Client: A phenylalanine on a loop marks the site on my target, a bacterial nuclear transport factor 2 family protein.

The target sequence is: MRIQVTSVVEKYIDAVRRNDPKNLPIHPEVIGVFPMNTYQGAVAFIEATERFARIVKHIEIIRLVVDGEHCVALLNIDTTFGTIPFAEHIHVVDGQIVSVRGYYDPRPMLVGQT

My starting minibinder, 74 residues long, is: MTEEERKKREERRKKLLEEFRKENPDFMELLKENGIDLYDYVMGRAKYSEDFQDKVSDKYMKKIYILNIRLNQD

Modelled complex:
């Protein structure tokens, strides 16, 4: 279980690096919860991942913290908006991603909207 | 979704796209020169060369990302 969760999480992070998320083991009813949007279902989740990957320049893994089916990935992500400290809670069930919750400060992305 | 909600969503999206076109005429010309539709590019559905993508500055990639987020908030 722990090795499978870590392997899936590393595949997810690598898919963002390569902008290649279509082969990720994603549950059809996955939910993605992020500061600016929530995404329901595999199609919406993959499209959101692709959009985010387009602005990603580099991902540094600080730490992966695994507890059973759950992983928290502590990351520094270099983006076109600057370097963003990022935590992702990823829940993996039977080798499939069933949810991702992203925690980061969205204000650098919101400046042009005020 | 009701028909009224659909119309409101479509009107909001048209407004966002038109505002982008007005604010970014040089980028719109770059898209036109490469036969790329703005909506398709924003949604990640357009086909284009790496040479084209290399010409899209960070300034515009920020704007494209934000526009995508706003288009999908409904």
């Amino acid at each position: 279980m722990r090795i499978q969760v870590t392997s899936v999480v590393e595949k997810y992070i690598d898919a963002v690096r390569r902008n290649d998320p279509k082969n990720l083991p994603i549950h059809p009813e996955v939910i993605g919860v992020f500061p600016m949007n929530t995404y329901q279902g595999a199609v919406a989740f993959i499209e959101a991942t692709e959009r985010f990957a387009r602005i990603v320049k580099h991902i540094e893994i600080i730490r992966l913290v695994v507890d059973g089916e759950h992983c928290v990935a502590l990351l520094n992500i270099d983006t076109t908006f600057g370097t963003i400290p990022f935590a992702e809670h990823i829940h993996v069930v039977d080798g499939q991603i069933v949810s991702v919750r992203g925690y980061y400060d969205p204000r650098p992305m919101l400046v042009g909207q005020t | 979704m009701t028909e009224e909600e659909r119309k409101k969503r479509e009107e909001r999206r048209k407004k966002l796209l038109e505002e982008f076109r007005k604010e970014n005429p040089d980028f719109m010309e770059l898209l036109k020169e490469n036969g790329i539709d703005l909506y398709d590019y924003v949604m990640g559905r357009a086909k284009y060369s790496e040479d084209f993508q290399d010409k899209v500055s960070d300034k515009y990639m920020k704007k494209i990302y934000i526009l995508n987020i706003r288009l999908n908030q409904d």

Consultant: That is target F81. All structures and binding outcomes here are computed predictions, not laboratory measurements. Binder helix 5 lies across F81 and the target's M36, F52, I55 and M109, while binder R45 and D58 form salt bridges with target E47 and K57, respectively.

Client: Does R45Q/Y65D/I66V push affinity up or down?

Consultant: Down, by prediction. Originally, the binder's loop residue R45 pairs with E47, Y65 rests against target R51, F52, I55, F81 and M109, and I66 meets target F81, M109 and Q113. The variant cannot be placed reliably. Putting aspartate into that largely nonpolar patch is a plausible cost, but the three changes share the blame.

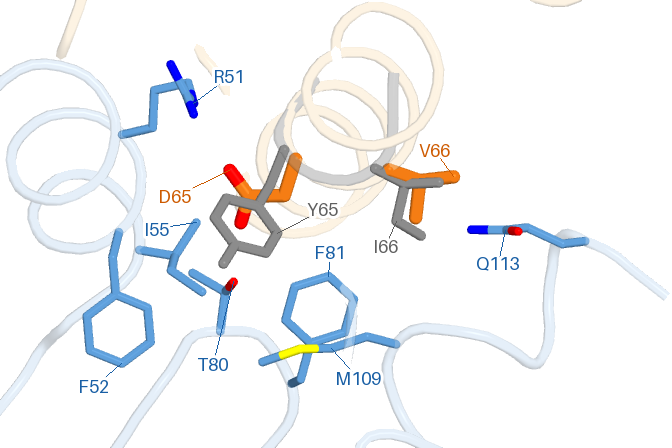
Y65D and I66V are laid onto the earlier design's pose near target R51, F52, F81 and M109, with old side chains gray, new ones orange and target residues blue. Dashes in these pictures mark polar contacts in a single prediction; the text counts only contacts that most of the models share.

Client: Would you call K62R affinity-enhancing, affinity-reducing or neutral?

Consultant: Enhancing, in the model, and it becomes the best design so far. On helix 5, lysine lies against target T80 and F81. Arginine keeps both contacts and adds a hydrogen bond to the T80 backbone, which probably explains the gain.

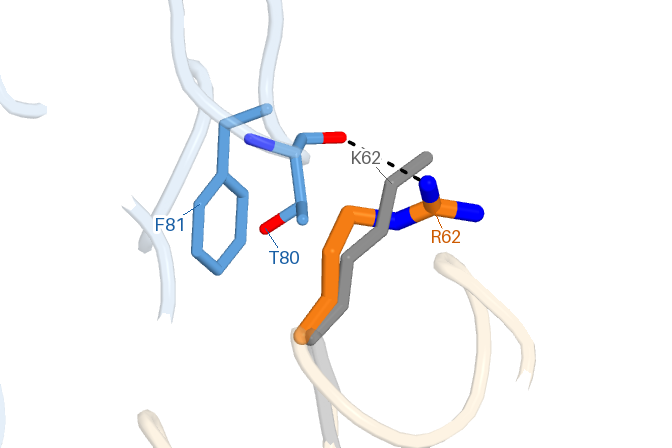
K62R is shown beside target T80 and F81.

Client: Where does Y65F land relative to the best design so far?

Consultant: On par, as predicted binding goes, so tyrosine stays. Phenylalanine covers the same patch and also reaches target M36. The ring seems to do the work, with little help from the hydroxyl.

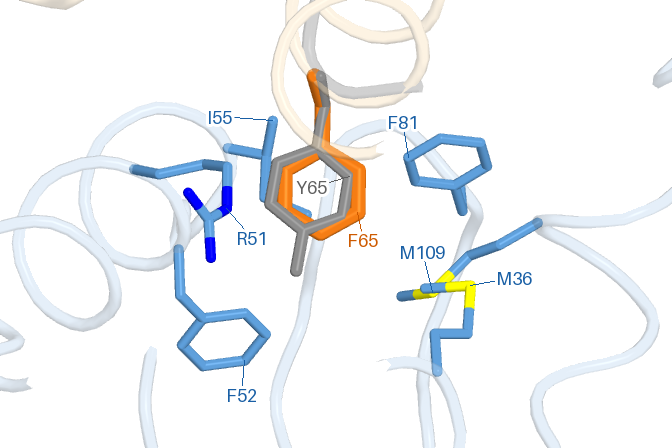
Y65F sits among target M36, R51, F52, I55, F81 and M109.

Client: How does E29K/Q53R/Y65F affect the favourability of binding?

Consultant: It is predicted to fall, so the variant is dropped. Binder E29 on helix 2 and Q53 on helix 4 have no consistent target partners beforehand, and the variant has no dependable pose. Y65F alone is neutral, which points to the added positive charge or the combination, but the contacts don't explain it.

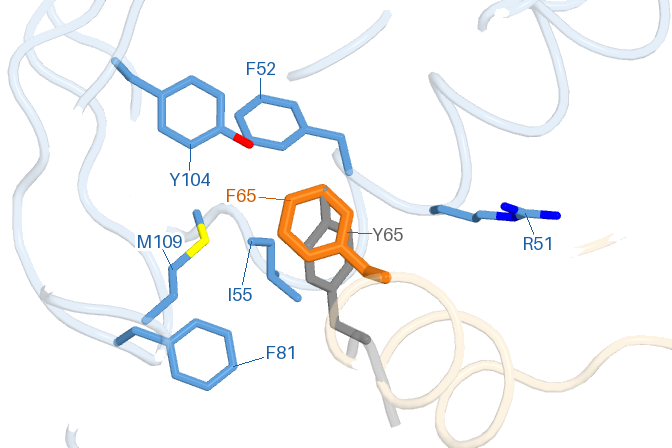
Y65F appears with target R51, F52, I55, F81, Y104 and M109.

Client: What's your opinion of M61K/Y65F/N72D: affinity up or down?

Consultant: Predicted affinity goes far up, and all three helix 5 changes carry forward. Position 61 trades contact with target R54 for T80, while F65 keeps tyrosine's partners. N72 only grazes target N37 and R51, whereas D72 hydrogen-bonds to N37. Elsewhere, binder M43 gains a backbone hydrogen bond to R51 and R45 settles against E47, though I66 leaves M109. Aspartate may suit the positively charged neighbourhood of R51, but no single change can claim the credit.

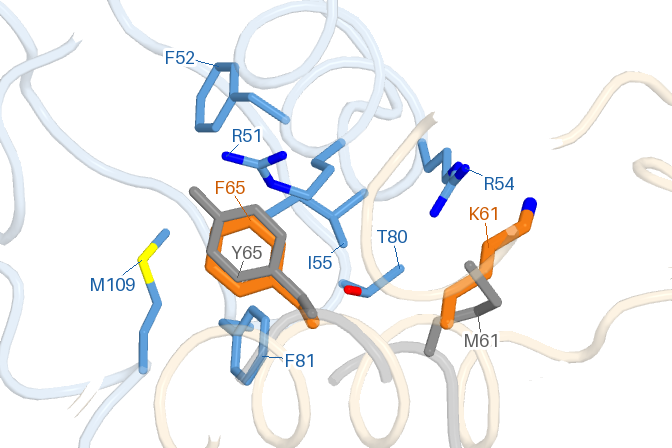
Y65F and M61K are shown with target R51, R54, T80, F81 and M109.

Client: How would you categorise the reversal, R62K?

Consultant: Affinity-neutral in the prediction, so R62 stays. In this background lysine also hydrogen-bonds to the target's T80 backbone and touches T80 and F81. The bond may matter more than which long, basic residue supplies it.

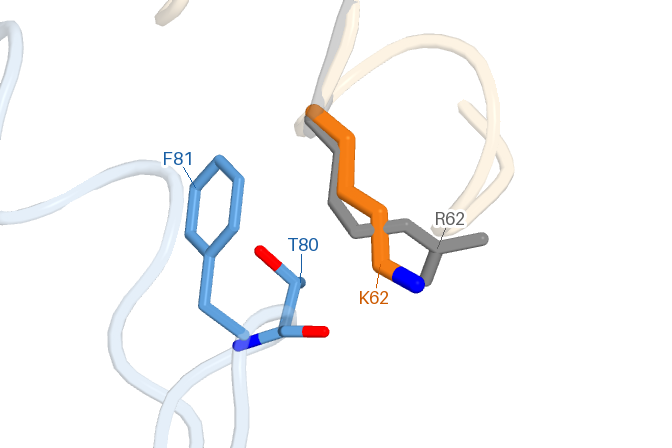
R62K lies next to target T80 and F81.

Client: Does N68Q land above or below the best design so far?

Consultant: Level with it, computationally, and N68 is kept. Either amide on helix 5 lies against target R51 and hydrogen-bonds to it, so the extra length seems tolerated. Binder V42 gains a backbone hydrogen bond to target R54 without evident benefit.

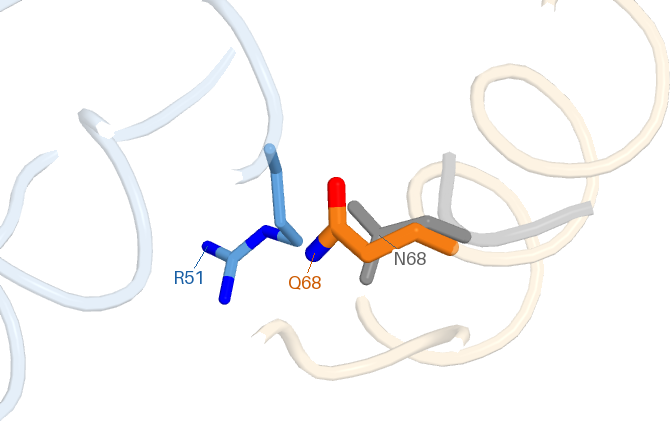
N68Q is shown with target R51.

Client: What does Y48T do to the favourability of binding?

Consultant: The model lowers it, so Y48 remains. This binder loop tyrosine hydrogen-bonds to target N19, while threonine finds no lasting contact. Both carry a hydroxyl, but threonine is presumably too short to deliver it.

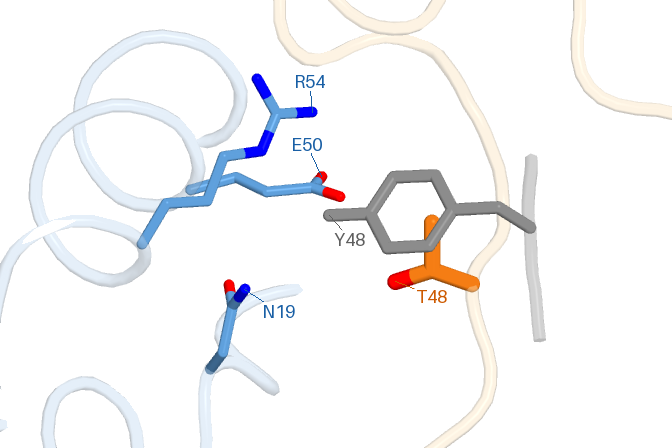
Y48T appears near target N19, E50 and R54.

Client: Which way does R45Y push affinity?

Consultant: Sharply down, by prediction. Arginine in this binder loop both lies against target E47 and forms a salt bridge with it. Tyrosine preserves the packing but has no charge to offer, suggesting that the ion pair is what counts. R45 stays.

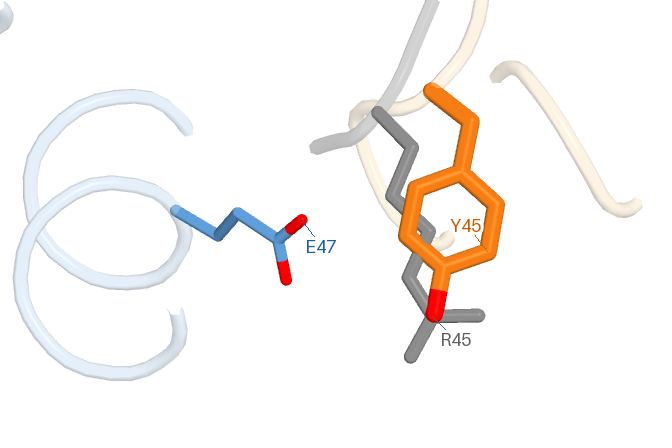
R45Y is shown beside target E47.

Client: Is K63L/F65W enhancing, reducing or neutral?

Consultant: It is expected to enhance affinity, and both changes are kept. Tryptophan holds phenylalanine's contacts, adds target M36 and hydrogen-bonds to the M109 backbone. Binder I66 and I69 now reach target L110, while R70 slips from Q113. An indole offers a broader surface plus an NH donor, making it the likelier cause. Position 63, also on helix 5, has no stable target contact either way, though leucine could help indirectly.

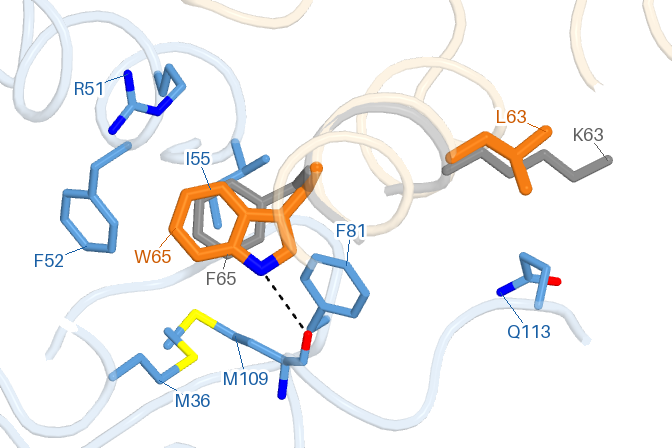
F65W and K63L appear with target M36, R51, F52, F81 and M109.

Client: Where does E5Q/E10D/W65F land?

Consultant: Below the best design so far in predicted binding, so it is set aside. Positions 5 and 10 on helix 1 engage nothing consistently on the target, before or after. Phenylalanine gives up M36 and the M109 hydrogen bond, and binder I66 and I69 lose L110. That supports tryptophan's role without isolating it.

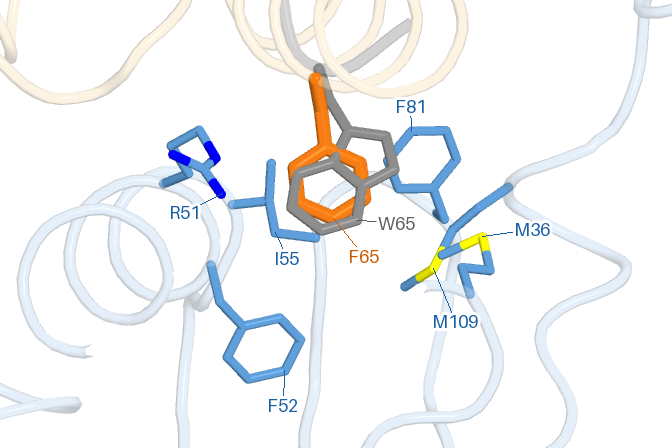
W65F sits among target M36, R51, F52, I55, F81 and M109.

Client: Does binding become more or less favourable with R62Y?

Consultant: Much less, according to the model, and R62 is retained. Arginine touches target T80 and F81 and bonds to the T80 backbone; with tyrosine, no trustworthy pose emerges. A rigid, neutral ring probably cannot fit this loop as flexible arginine or lysine can.

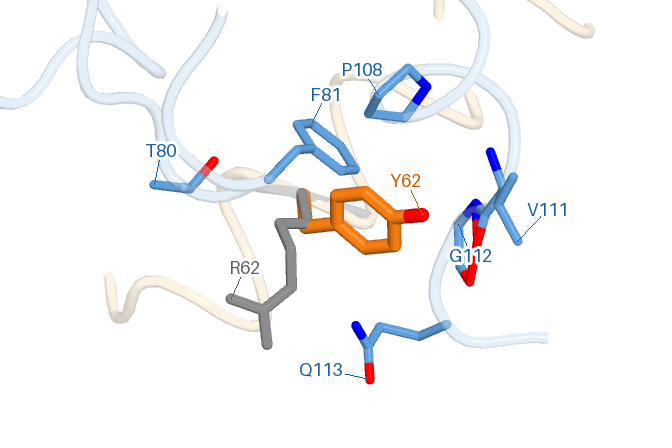
R62Y is laid onto the earlier design's pose near target T80, F81, P108, V111 and Q113.

Client: Would R45L raise or lower affinity?

Consultant: Lower it greatly, the prediction says, so arginine stays. Leucine loses the salt bridge and only brushes target E47, and binder N68 loses its hold on target R51. Both an aromatic and an aliphatic replacement now fare badly, strengthening the case for positive charge here.

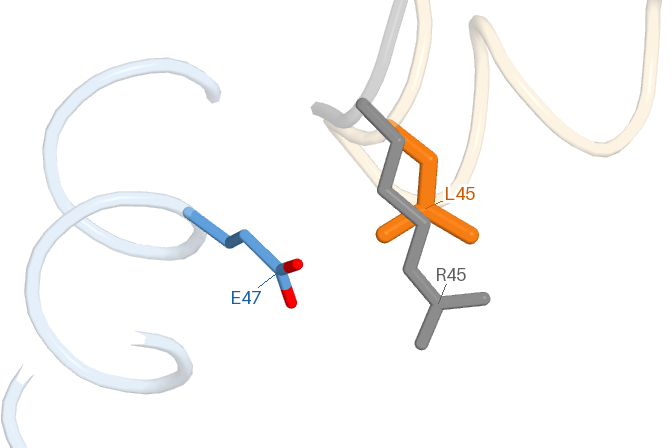
R45L is shown with target E47.

Client: Which category fits Y48M/I69F/D72Y?

Consultant: Strongly affinity-reducing, as modelled, and nothing is kept. Binder Y48, by now hydrogen-bonded to target N19 and E50, becomes a methionine that merely skims R54. Y72 loses aspartate's bond to target N37 and scarcely meets N37 or R51. F69 retains isoleucine's contacts with target M36 and L110, but binder I66 loses L110. The missing hydrogen bonds are plausible causes, though the effects cannot be separated.

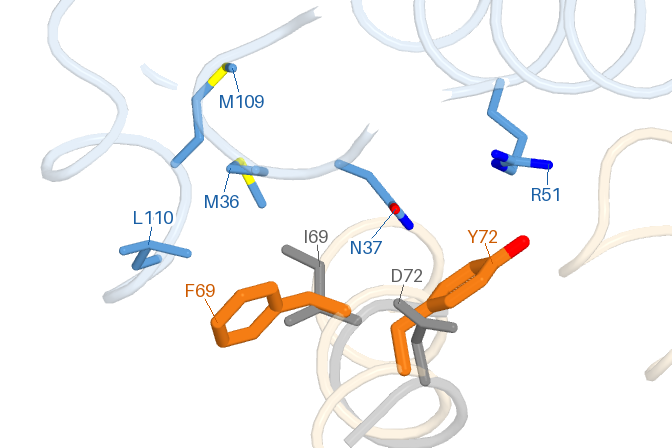
I69F and D72Y appear with target M36, N37, R51, M109 and L110.

Client: Where does Q53R alone stand against the best design so far?

Consultant: Above it in the prediction, and it carries forward. In the current design, this helix 4 glutamine rests on target R54. Arginine instead hydrogen-bonds to the backbone of target R18, probably helped by its longer reach. The same change is part of the unfavourable E29K/Q53R/Y65F variant, so a group's result need not apply to each member in another background.

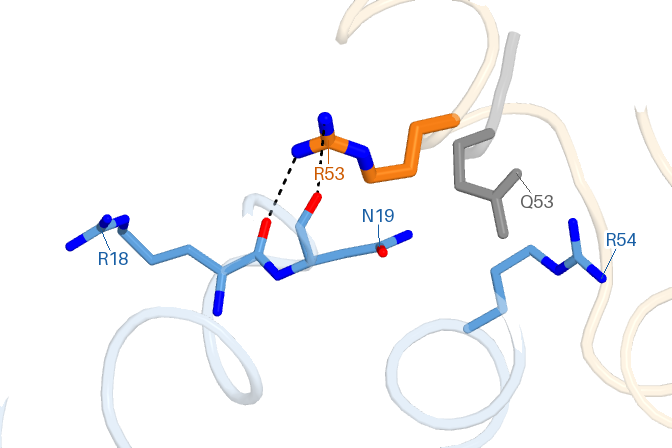
Q53R is shown near target R18, N19 and R54.

Client: How does K61Y affect the thermodynamics of binding?

Consultant: Computed binding becomes far less favourable, so K61 stays. Lysine on helix 5 lies against target T80, whereas the tyrosine variant has no reliable placement. Methionine and lysine are both accommodated here, which suggests room for a slender chain but not a bulky ring.

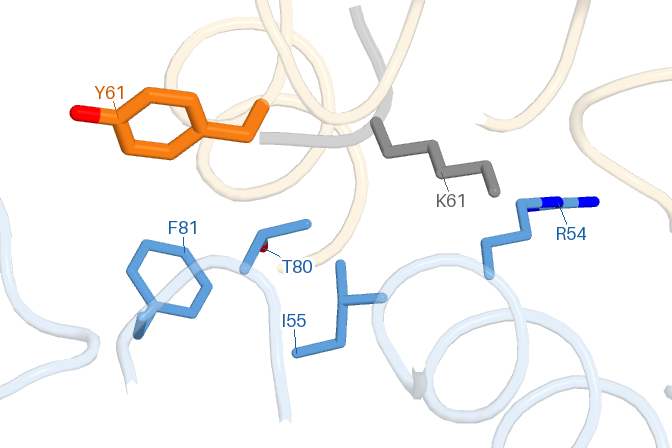
K61Y appears with target R54, I55, T80 and F81.

Client: Does R70S/D72Y move affinity up or down?

Consultant: Down, in the model, and neither change is adopted. Binder R70 only grazes target Q113, while D72 hydrogen-bonds to N37; neither replacement holds a contact. The hydrogen bonds from binder V42 to R54 and from N68 to R51 also vanish. D72 has more to lose, so I suspect that change, without proof.

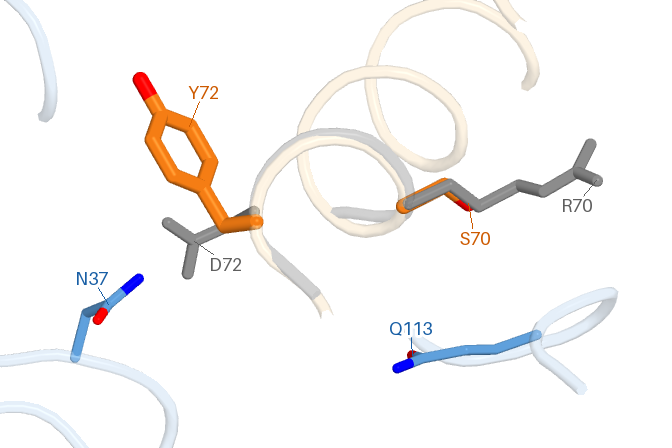
D72Y and R70S are shown with target N37 and Q113.

Client: How would you classify W65F/D72N?

Consultant: Affinity-reducing, by prediction, so W65 and D72 remain. Phenylalanine again loses target M36 and the M109 backbone bond, and asparagine lets go of N37. Binder I69 picks up M36, but V42 loses its bond to R54. Each conservative-looking change removes a hydrogen bond, and either could contribute.

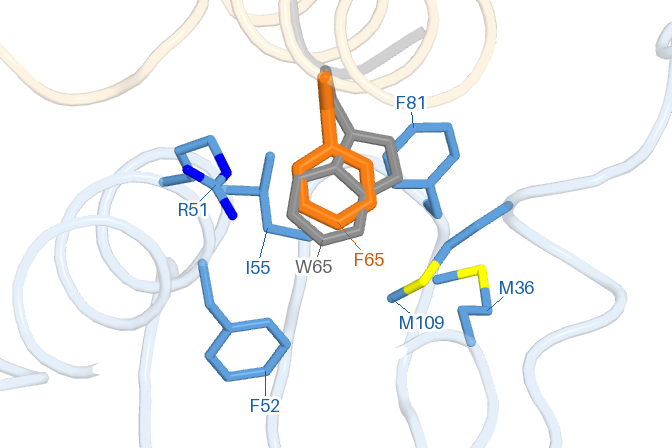
W65F appears among target M36, R51, F52, I55, F81 and M109.

Client: Which design is best overall?

Consultant: The one carrying Q53R/M61K/R62 in place of K62 together with K63L/Y65W/N72D, or in full, Q53R/M61K/K62R/K63L/Y65W/N72D. It is predicted to bind far better than the start, with a confidently modelled interface.

Its sequence is: MTEEERKKREERRKKLLEEFRKENPDFMELLKENGIDLYDYVMGRAKYSEDFRDKVSDKYKRLIWILNIRLDQD

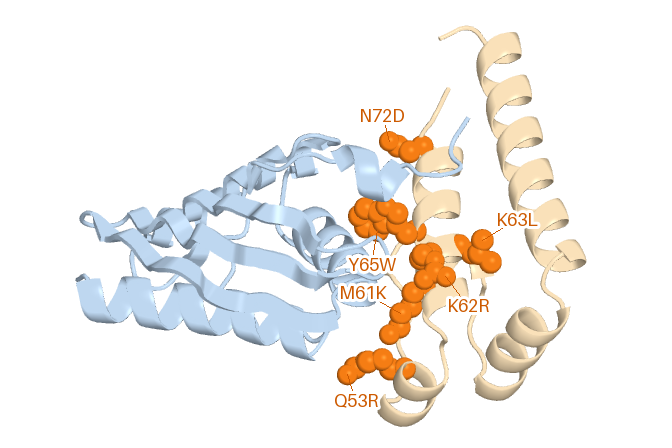
The final complex shows the target in pale blue and the binder in pale orange, with side chains that differ from the start as orange spheres.

Client: So what does this target want from a binder?

Consultant: The predictions favour a large aromatic at binder position 65, preferably tryptophan, covering the patch around target F52, I55 and F81 and bonding to the M109 backbone. Binder I66 and I69 extend that nonpolar face to L110. Beside target T80, they favour flexible chains: lysine at 61, and arginine or lysine at 62.

Around the rim, they favour polar partners: binder R45 for target E47, Y48 for N19 or E50, R53 for the R18 backbone, an amide at 68 for R51, and D72 for N37, although the evidence for D72, K61 and W65 comes mostly from combined changes. Binder D58's salt bridge to K57 and helix 3's backbone bonds to R51 and R54 complete the interface, but no variant changes those residues.

The predictions argue against removing the charge at 45, shortening 48, or placing tyrosine at 61 or 62. Less certainly, avoid an acid at 65 and tyrosine at 72.